The target is the gliding motility-associated lipoprotein GldH from Sphingobacteriaceae.

Target sequence: MSFRFFKAFSLILITSIISVSCSDSAVFDDNKNIDRKGWSFHDKADFNVKIETPGIYNVFLNLRHTDDYRYSNIFLLMSVQAPGQKEVEKRRIEVKLAEQDGHWLGNGSGNLYARRVFLTDKINFLRPGEYHFELEQNMRDEPLLEIADIGIRIEKK

Starting minibinder sequence: MKEIEADVIFREYDRKTNLVKEKEAKNVKAILLPKKVEDDGTLFFYIVDENGDLVYDIDGVPVRARLKLSKEEIKKKLKELGVKPEEIEDLEVQ

This is the structural model for those sequences.
Amino acid sequence: MSFRFFKAFSLILITSIISVSCSDSAVFDDNKNIDRKGWSFHDKADFNVKIETPGIYNVFLNLRHTDDYRYSNIFLLMSVQAPGQKEVEKRRIEVKLAEQDGHWLGNGSGNLYARRVFLTDKINFLRPGEYHFELEQNMRDEPLLEIADIGIRIEKK
Amino acid sequence: MKEIEADVIFREYDRKTNLVKEKEAKNVKAILLPKKVEDDGTLFFYIVDENGDLVYDIDGVPVRARLKLSKEEIKKKLKELGVKPEEIEDLEVQ
Repeated sequence: MSFRFFKAFSLILITSIISVSCSDSAVFDDNKNIDRKGWSFHDKADFNVKIETPGIYNVFLNLRHTDDYRYSNIFLLMSVQAPGQKEVEKRRIEVKLAEQDGHWLGNGSGNLYARRVFLTDKINFLRPGEYHFELEQNMRDEPLLEIADIGIRIEKK
Repeated sequence: MKEIEADVIFREYDRKTNLVKEKEAKNVKAILLPKKVEDDGTLFFYIVDENGDLVYDIDGVPVRARLKLSKEEIKKKLKELGVKPEEIEDLEVQ
């Protein structure tokens, strides 16, 4: 008459759930420091991106600028050359860095503001291999001041 | 300002596609940028109008162009315009 209670083993279930937390879909994430004397449009930041699986990818800009950056936006030229091709596709990209009231959109730490901005999912990654990317500043200033670094992040869509 | 007249190749922005393509223009006035050549030896110039003012694209960026001249022709014209030899060497217009 004393065996009416069943014990539940609930502790084991909690441990399994915690171990599945992260999936980093980035296939590339790299940055180049910009000369403290300024970013000349002659000095392109270049990246070699290895794509193993043809498909659709999200391409992001990484950018850090100082509090003294003089514009609310930045124009860039992005060049992409597919593996084994001579053709280079070049696009002008506009990235907003501040609201109209001057509030920086980036995450601030000290004198630096960090932006990660979606650029496109329209680059045609049909071939596996190394894709060459170049970023060039396309502002009226030469050199462009107050950009600390620039980079590209690529994720599977 | 010291100007060179030449046919040029410049970058044109297509606002519908965001693509940048090279276009030609004939007999434009160009002035030397105060800075360096590209790593591949390409030399850029600003384009100016009849008043000597910079030409800007639709987004307010100064139009930058290559001259349709050989490097030797460009070097000769810069010397004729009084550009100092050390500036020409810094530009790598050889």

All structures and outcomes here are predictions, and none comes from a binding measurement.

## Design 1

Consider R11K+E38M+R64Q in the starting binder. Does it raise, lower, or preserve predicted binding?

Result: It lowers it sharply. In the starting design, R11 lies against target L77 and forms a salt bridge with E136. Binder E38 hydrogen-bonds to target H42 and pairs with K44, while binder R64 rests on target F41 and hydrogen-bonds to the M139 backbone. The variant cannot be placed reliably on the target, so its contacts are unknown and no single change can be blamed.

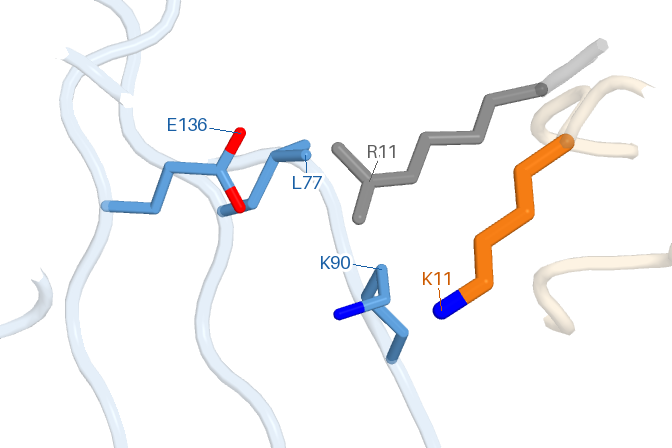
R11K laid onto the earlier pose near target L77, K90 and E136, with the old side chain gray, the new one orange and target residues blue. Here and below, any dashes link polar atoms that lie close in one sampled model; the text follows the consensus of the predictions, so the two can differ.

## Design 2

Is predicted binding increased, decreased, or unchanged by R11M?

Result: Increased, by a large margin. On the binder's second strand, R11 pairs with target E136 but also sits near the like charge of K90. Methionine gives up the salt bridge and keeps the packing against target L77. A neutral, hydrophobic side chain probably suits the leucine while relieving repulsion from the lysine. This becomes the best design so far, and R11M is carried forward.

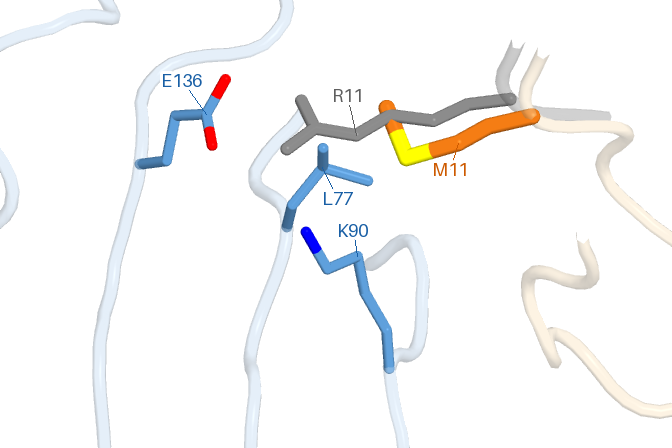
R11M beside target L77, K90 and E136.

## Design 3

Does Y13W+K36I+Y56V+R64K undermine the predicted binding of the best design so far?

Result: Yes, severely, and the modelled pose becomes uncertain. Before these changes, binder Y13 lies against target R92, K36 pairs with target D43, and Y56 grazes target R140. Binder R64 now supplies the salt bridge to target E136. Isoleucine cannot pair with an acid, and lysine lacks arginine's broad hydrogen-bonding group, but the individual costs are unknown.

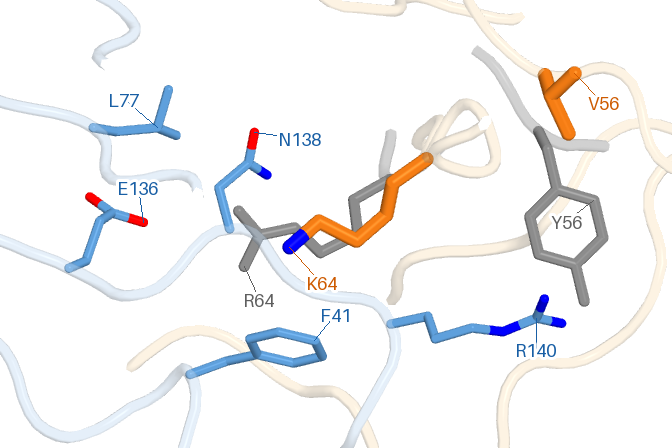
R64K and Y56V with target F41, E136, N138 and R140.

## Design 4

Is E38D+D59S+R64I expected to bind less well than the best design so far?

Result: Yes, far less well, with no dependable pose. Each original residue makes a salt bridge: binder E38 with target K44, binder D59 with target R92, and binder R64 with target E136. Shortening the first and neutralising the others plausibly strips away too much charge pairing.

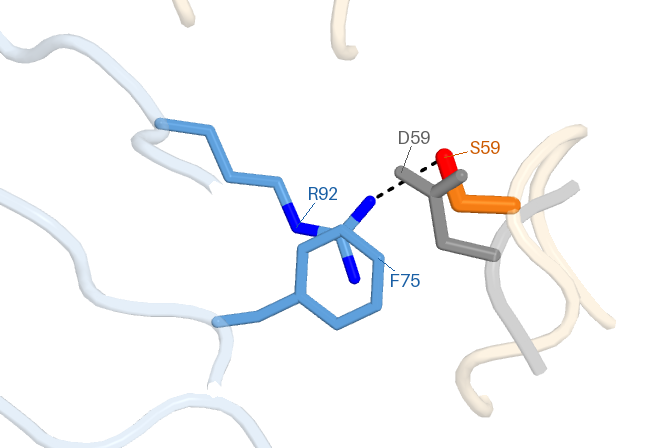
D59S beside target F75 and R92.

## Design 5

Does K36P+D57P+V61P favour or disfavour binding in the model?

Result: It strongly disfavours predicted binding, and no clear placement emerges. All three positions are in binder loops, where K36 pairs with target D43, D57 pairs with target R92, and V61 touches target N138. Proline carries no charge and restricts the backbone, so lost salt bridges and distorted loops are both possible causes.

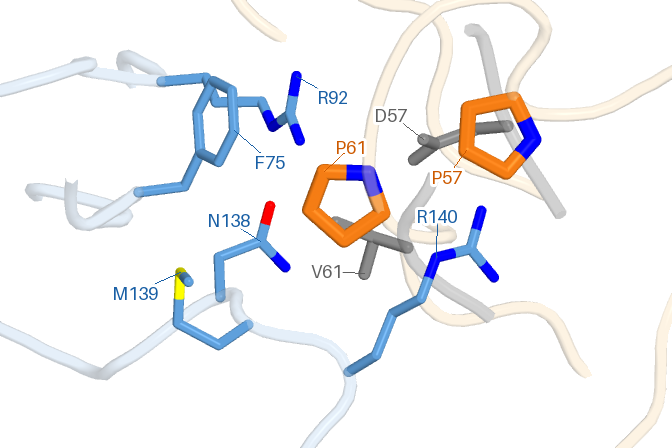
V61P and D57P with target F75, R92, N138 and R140.

## Design 6

True or false: E38I strengthens predicted binding.

Result: False; it gets weaker. The binder's glutamate hydrogen-bonds to target H42 and forms a salt bridge with target K44. Isoleucine only leans against H42, which apparently does not repay the lost polar interactions in this setting. R11M alone remains the best design so far.

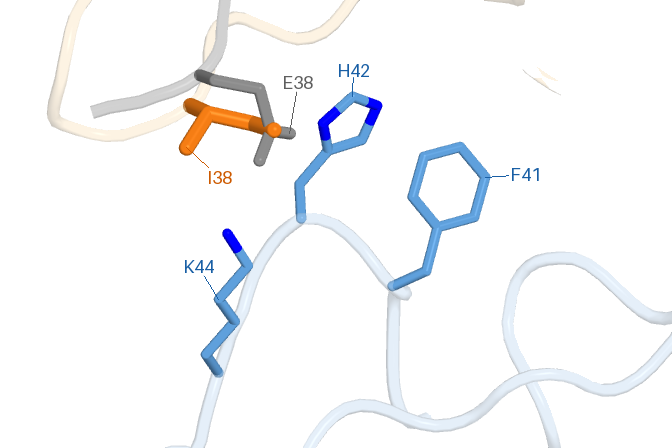
E38I beside target F41, H42 and K44.

## Design 7

Consider Y13W+V20E+K36Y. Does predicted binding rise, fall, or hold?

Result: It falls steeply, leaving no trustworthy pose. Binder V20 sits in the third strand, hydrogen-bonded backbone to backbone with target K90 and packed against K90 and R91. Glutamate might seem a good match for those charges, but it favours strands less than valine does. The variant also enlarges the ring beside target R92 and removes the lysine that pairs with target D43, so the cause is unresolved.

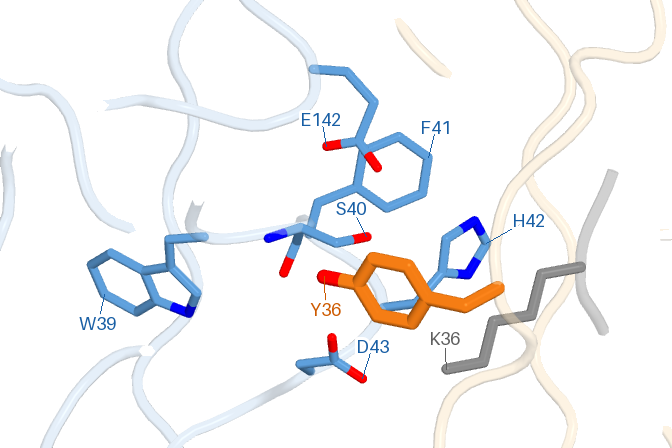
K36Y laid onto the earlier pose near target F41, H42 and D43.

## Design 8

Classify predicted binding after E38I+Y46F+Y56E as increased, decreased, or unchanged.

Result: Increased. On the binder's fifth strand, Y46 only skims target F41 and E142, whereas F46 packs against F41 and R140. In a binder loop, E56 turns a glancing contact with target R140 into a salt bridge. Binder F44 also settles against target F41 and H42, and V61 reaches target F75, though V20 loses touch with target R91.

I38 makes no lasting contact and is unfavourable alone in design 6. The gain therefore probably comes from Y46F, Y56E or both, through closer aromatic packing or the new charge pair. All three changes are carried forward in the new best design so far.

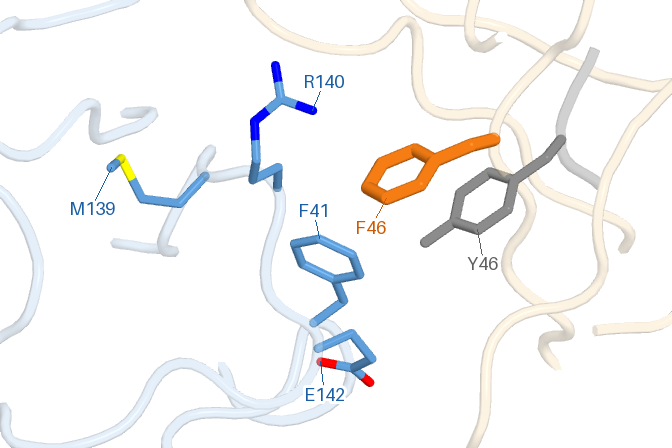
Y46F with target F41, M139, R140 and E142.

## Design 9

Does F44A undermine what the best design so far does well in the model?

Result: Yes, predicted binding weakens. Binder F44, on the fifth strand, lies against the rings of target F41 and H42, which alanine can scarcely reach. As the only change, it suggests that this patch rewards a large side chain. F44 stays.

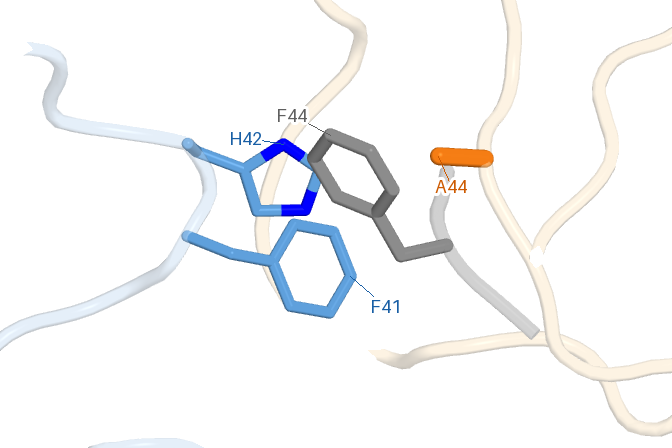
F44A beside target F41 and H42.

## Design 10

Is V20Q+F46Y+R64L predicted to bind less well than the best design so far?

Result: Yes, much less well, and its position on the target is uncertain. V20Q replaces a strand-favouring residue beside target K90, and F46Y restores a hydroxyl near target F41 and R140. Leucine at binder position 64 cannot reproduce arginine's salt bridge to target E136 or its hydrogen bond to the Q137 backbone. Any of these could contribute.

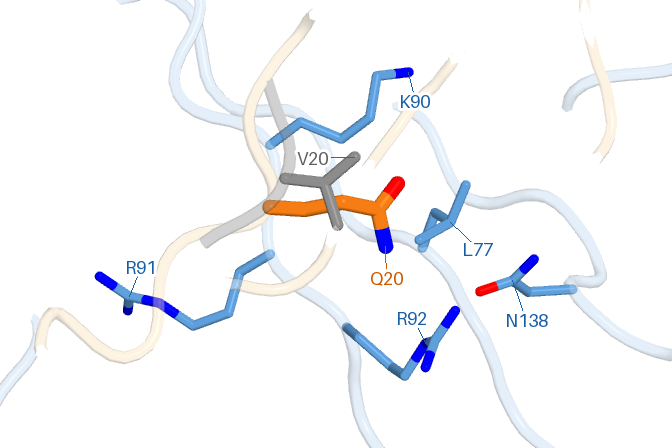
V20Q laid onto the earlier pose near target K90, R91 and R92.

## Design 11

Comment on whether Y13W+D40S+F44L favours or disfavours predicted binding.

Result: It disfavours it heavily. Binder W13 still rests on target R92, but S40 loses the aspartate's faint contact with target H42, and L44 holds F41 without H42. Binder L33 also leaves target F41, and F46 leaves R140. New contacts from binder M11, V20 and V37 to target K90, R91 and E142, respectively, do not compensate. Looser packing around the target's aromatic loop would fit design 9, although F44L is not tested alone.

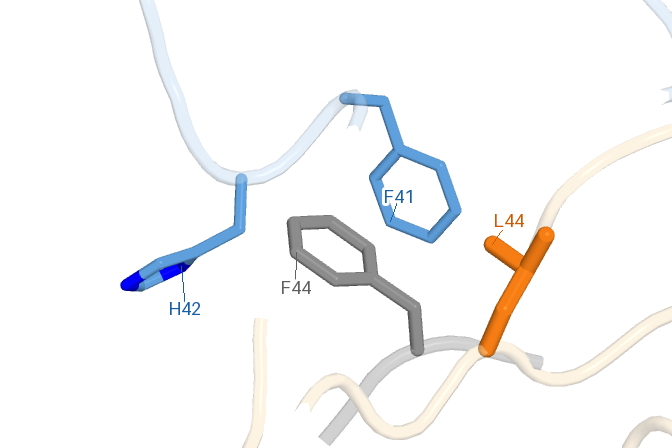
F44L beside target F41 and H42.

## Design 12

True or false: M1E+K16E+K36Q+R66F strengthens predicted binding.

Result: True, it improves. None of the four original residues has a lasting target contact in the design being changed, and afterwards only Q36 brushes target H42. The new contacts arise elsewhere: binder L33 with target E142, K35 with target S40, and V37 with target H42. The changes make the binder more negative, which may suit the target's basic residues, but their own contacts do not explain the gain. All four are carried forward in the new best design so far.

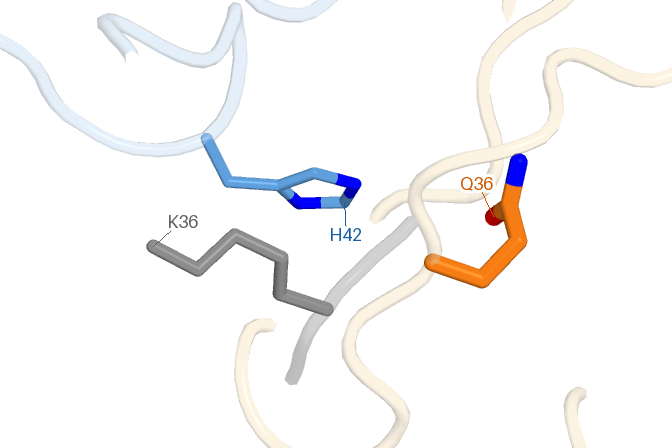
K36Q near target H42, with the old binder laid onto the new pose.

## Design 13

Consider M11Q+Q36I+F46L. Does it raise, lower, or preserve predicted binding?

Result: It lowers it greatly. Polar Q11 only grazes target L77 and K90, where methionine packs against L77. Binder L46 hardly reaches target F41 and loses R140, while I36 touches target H42 as lightly as glutamine does. Poorer packing at binder positions 11 and 46 is the likely cause, though their shares cannot be separated.

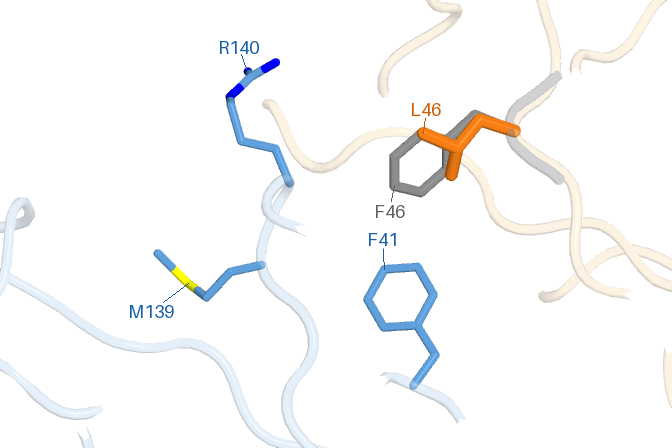
F46L with target F41, M139 and R140.

## Design 14

Classify the predicted effect of V20I+V37D+F44Y+R64G on binding as an increase, a decrease, or no change.

Result: A large decrease, with no convincing pose. V20I adds bulk beside target K90, V37D puts a charge where valine meets target H42, and F44Y adds a hydroxyl near target F41 and H42. R64G removes the whole side chain that engages target F41, E136 and Q137. That is chemically the most drastic change, but it is not isolated.

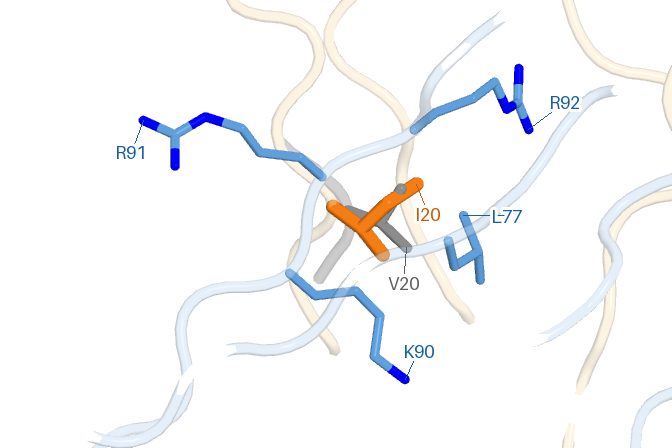
V20I with target L77, K90, R91 and R92.

## Design 15

Does M11Y+K35R+V37Q+R64Y undermine the predicted binding of the best design so far?

Result: Yes, badly, despite several new contacts. Binder Y11 keeps target L77 and adds K90. R35 keeps target S40 and E142 and hydrogen-bonds to the G38 backbone, while Q37 keeps target H42 and hydrogen-bonds to D43. Binder Y64 lies against target F41 and N138 and hydrogen-bonds to the M139 backbone, but the arginine's links to E136 and Q137 are gone. Losing that salt bridge may outweigh the additions, although the other changes could also carry a cost.

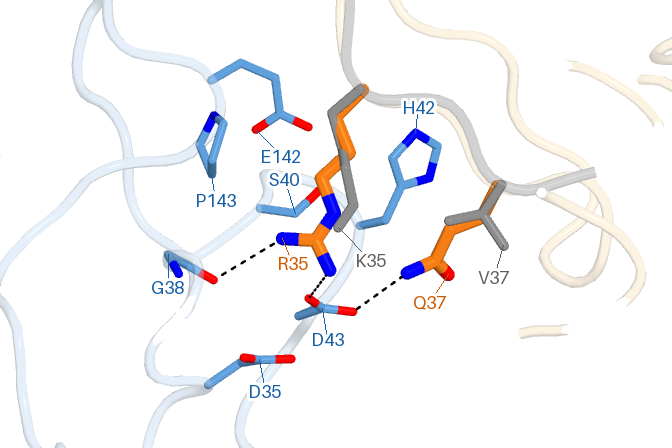
K35R and V37Q with target G38, S40, H42, D43 and E142.

## The final design

Design 12 is the best overall, carrying M1E+R11M+K16E+K36Q+E38I+Y46F+Y56E+R66F. It has a confidently modelled interface and is predicted to bind far better than the starting design.

Final sequence: EKEIEADVIFMEYDRETNLVKEKEAKNVKAILLPKQVIDDGTLFFFIVDENGDLVEDIDGVPVRAFLKLSKEEIKKKLKELGVKPEEIEDLEVQ

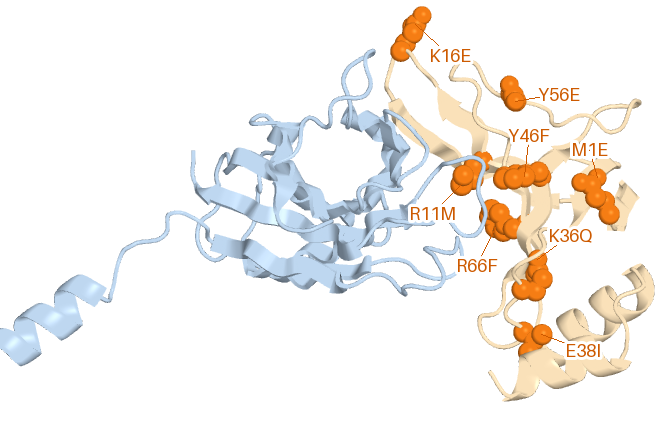
The final complex, with the target pale blue, the binder pale orange and side chains that differ from the start shown as orange spheres.

## What this target wants

The predictions favour a binder that pairs with the target's strand, through backbone hydrogen bonds from binder N18 and V20 to target R92 and K90. Nearby, binder position 11 does best with methionine against target L77, avoiding a positive charge next to K90.

Around target F41, H42 and R140, they favour phenylalanines at binder positions 44 and 46, supported by L33 and V37. Acidic binder loops complement the target's arginines, with E56 meeting R140 and D57 and D59 meeting R92, while binder V61 covers target F75. Binder R64 joins these regions by lying against target F41 and pairing with E136. Every design that replaces it fares far worse, though always with other changes present.

The predictions argue against shrinking binder F44 and, on evidence from combined changes, against shrinking F46, placing glutamine at position 11, introducing several loop prolines, or giving up the salt bridges to target R92 and E136.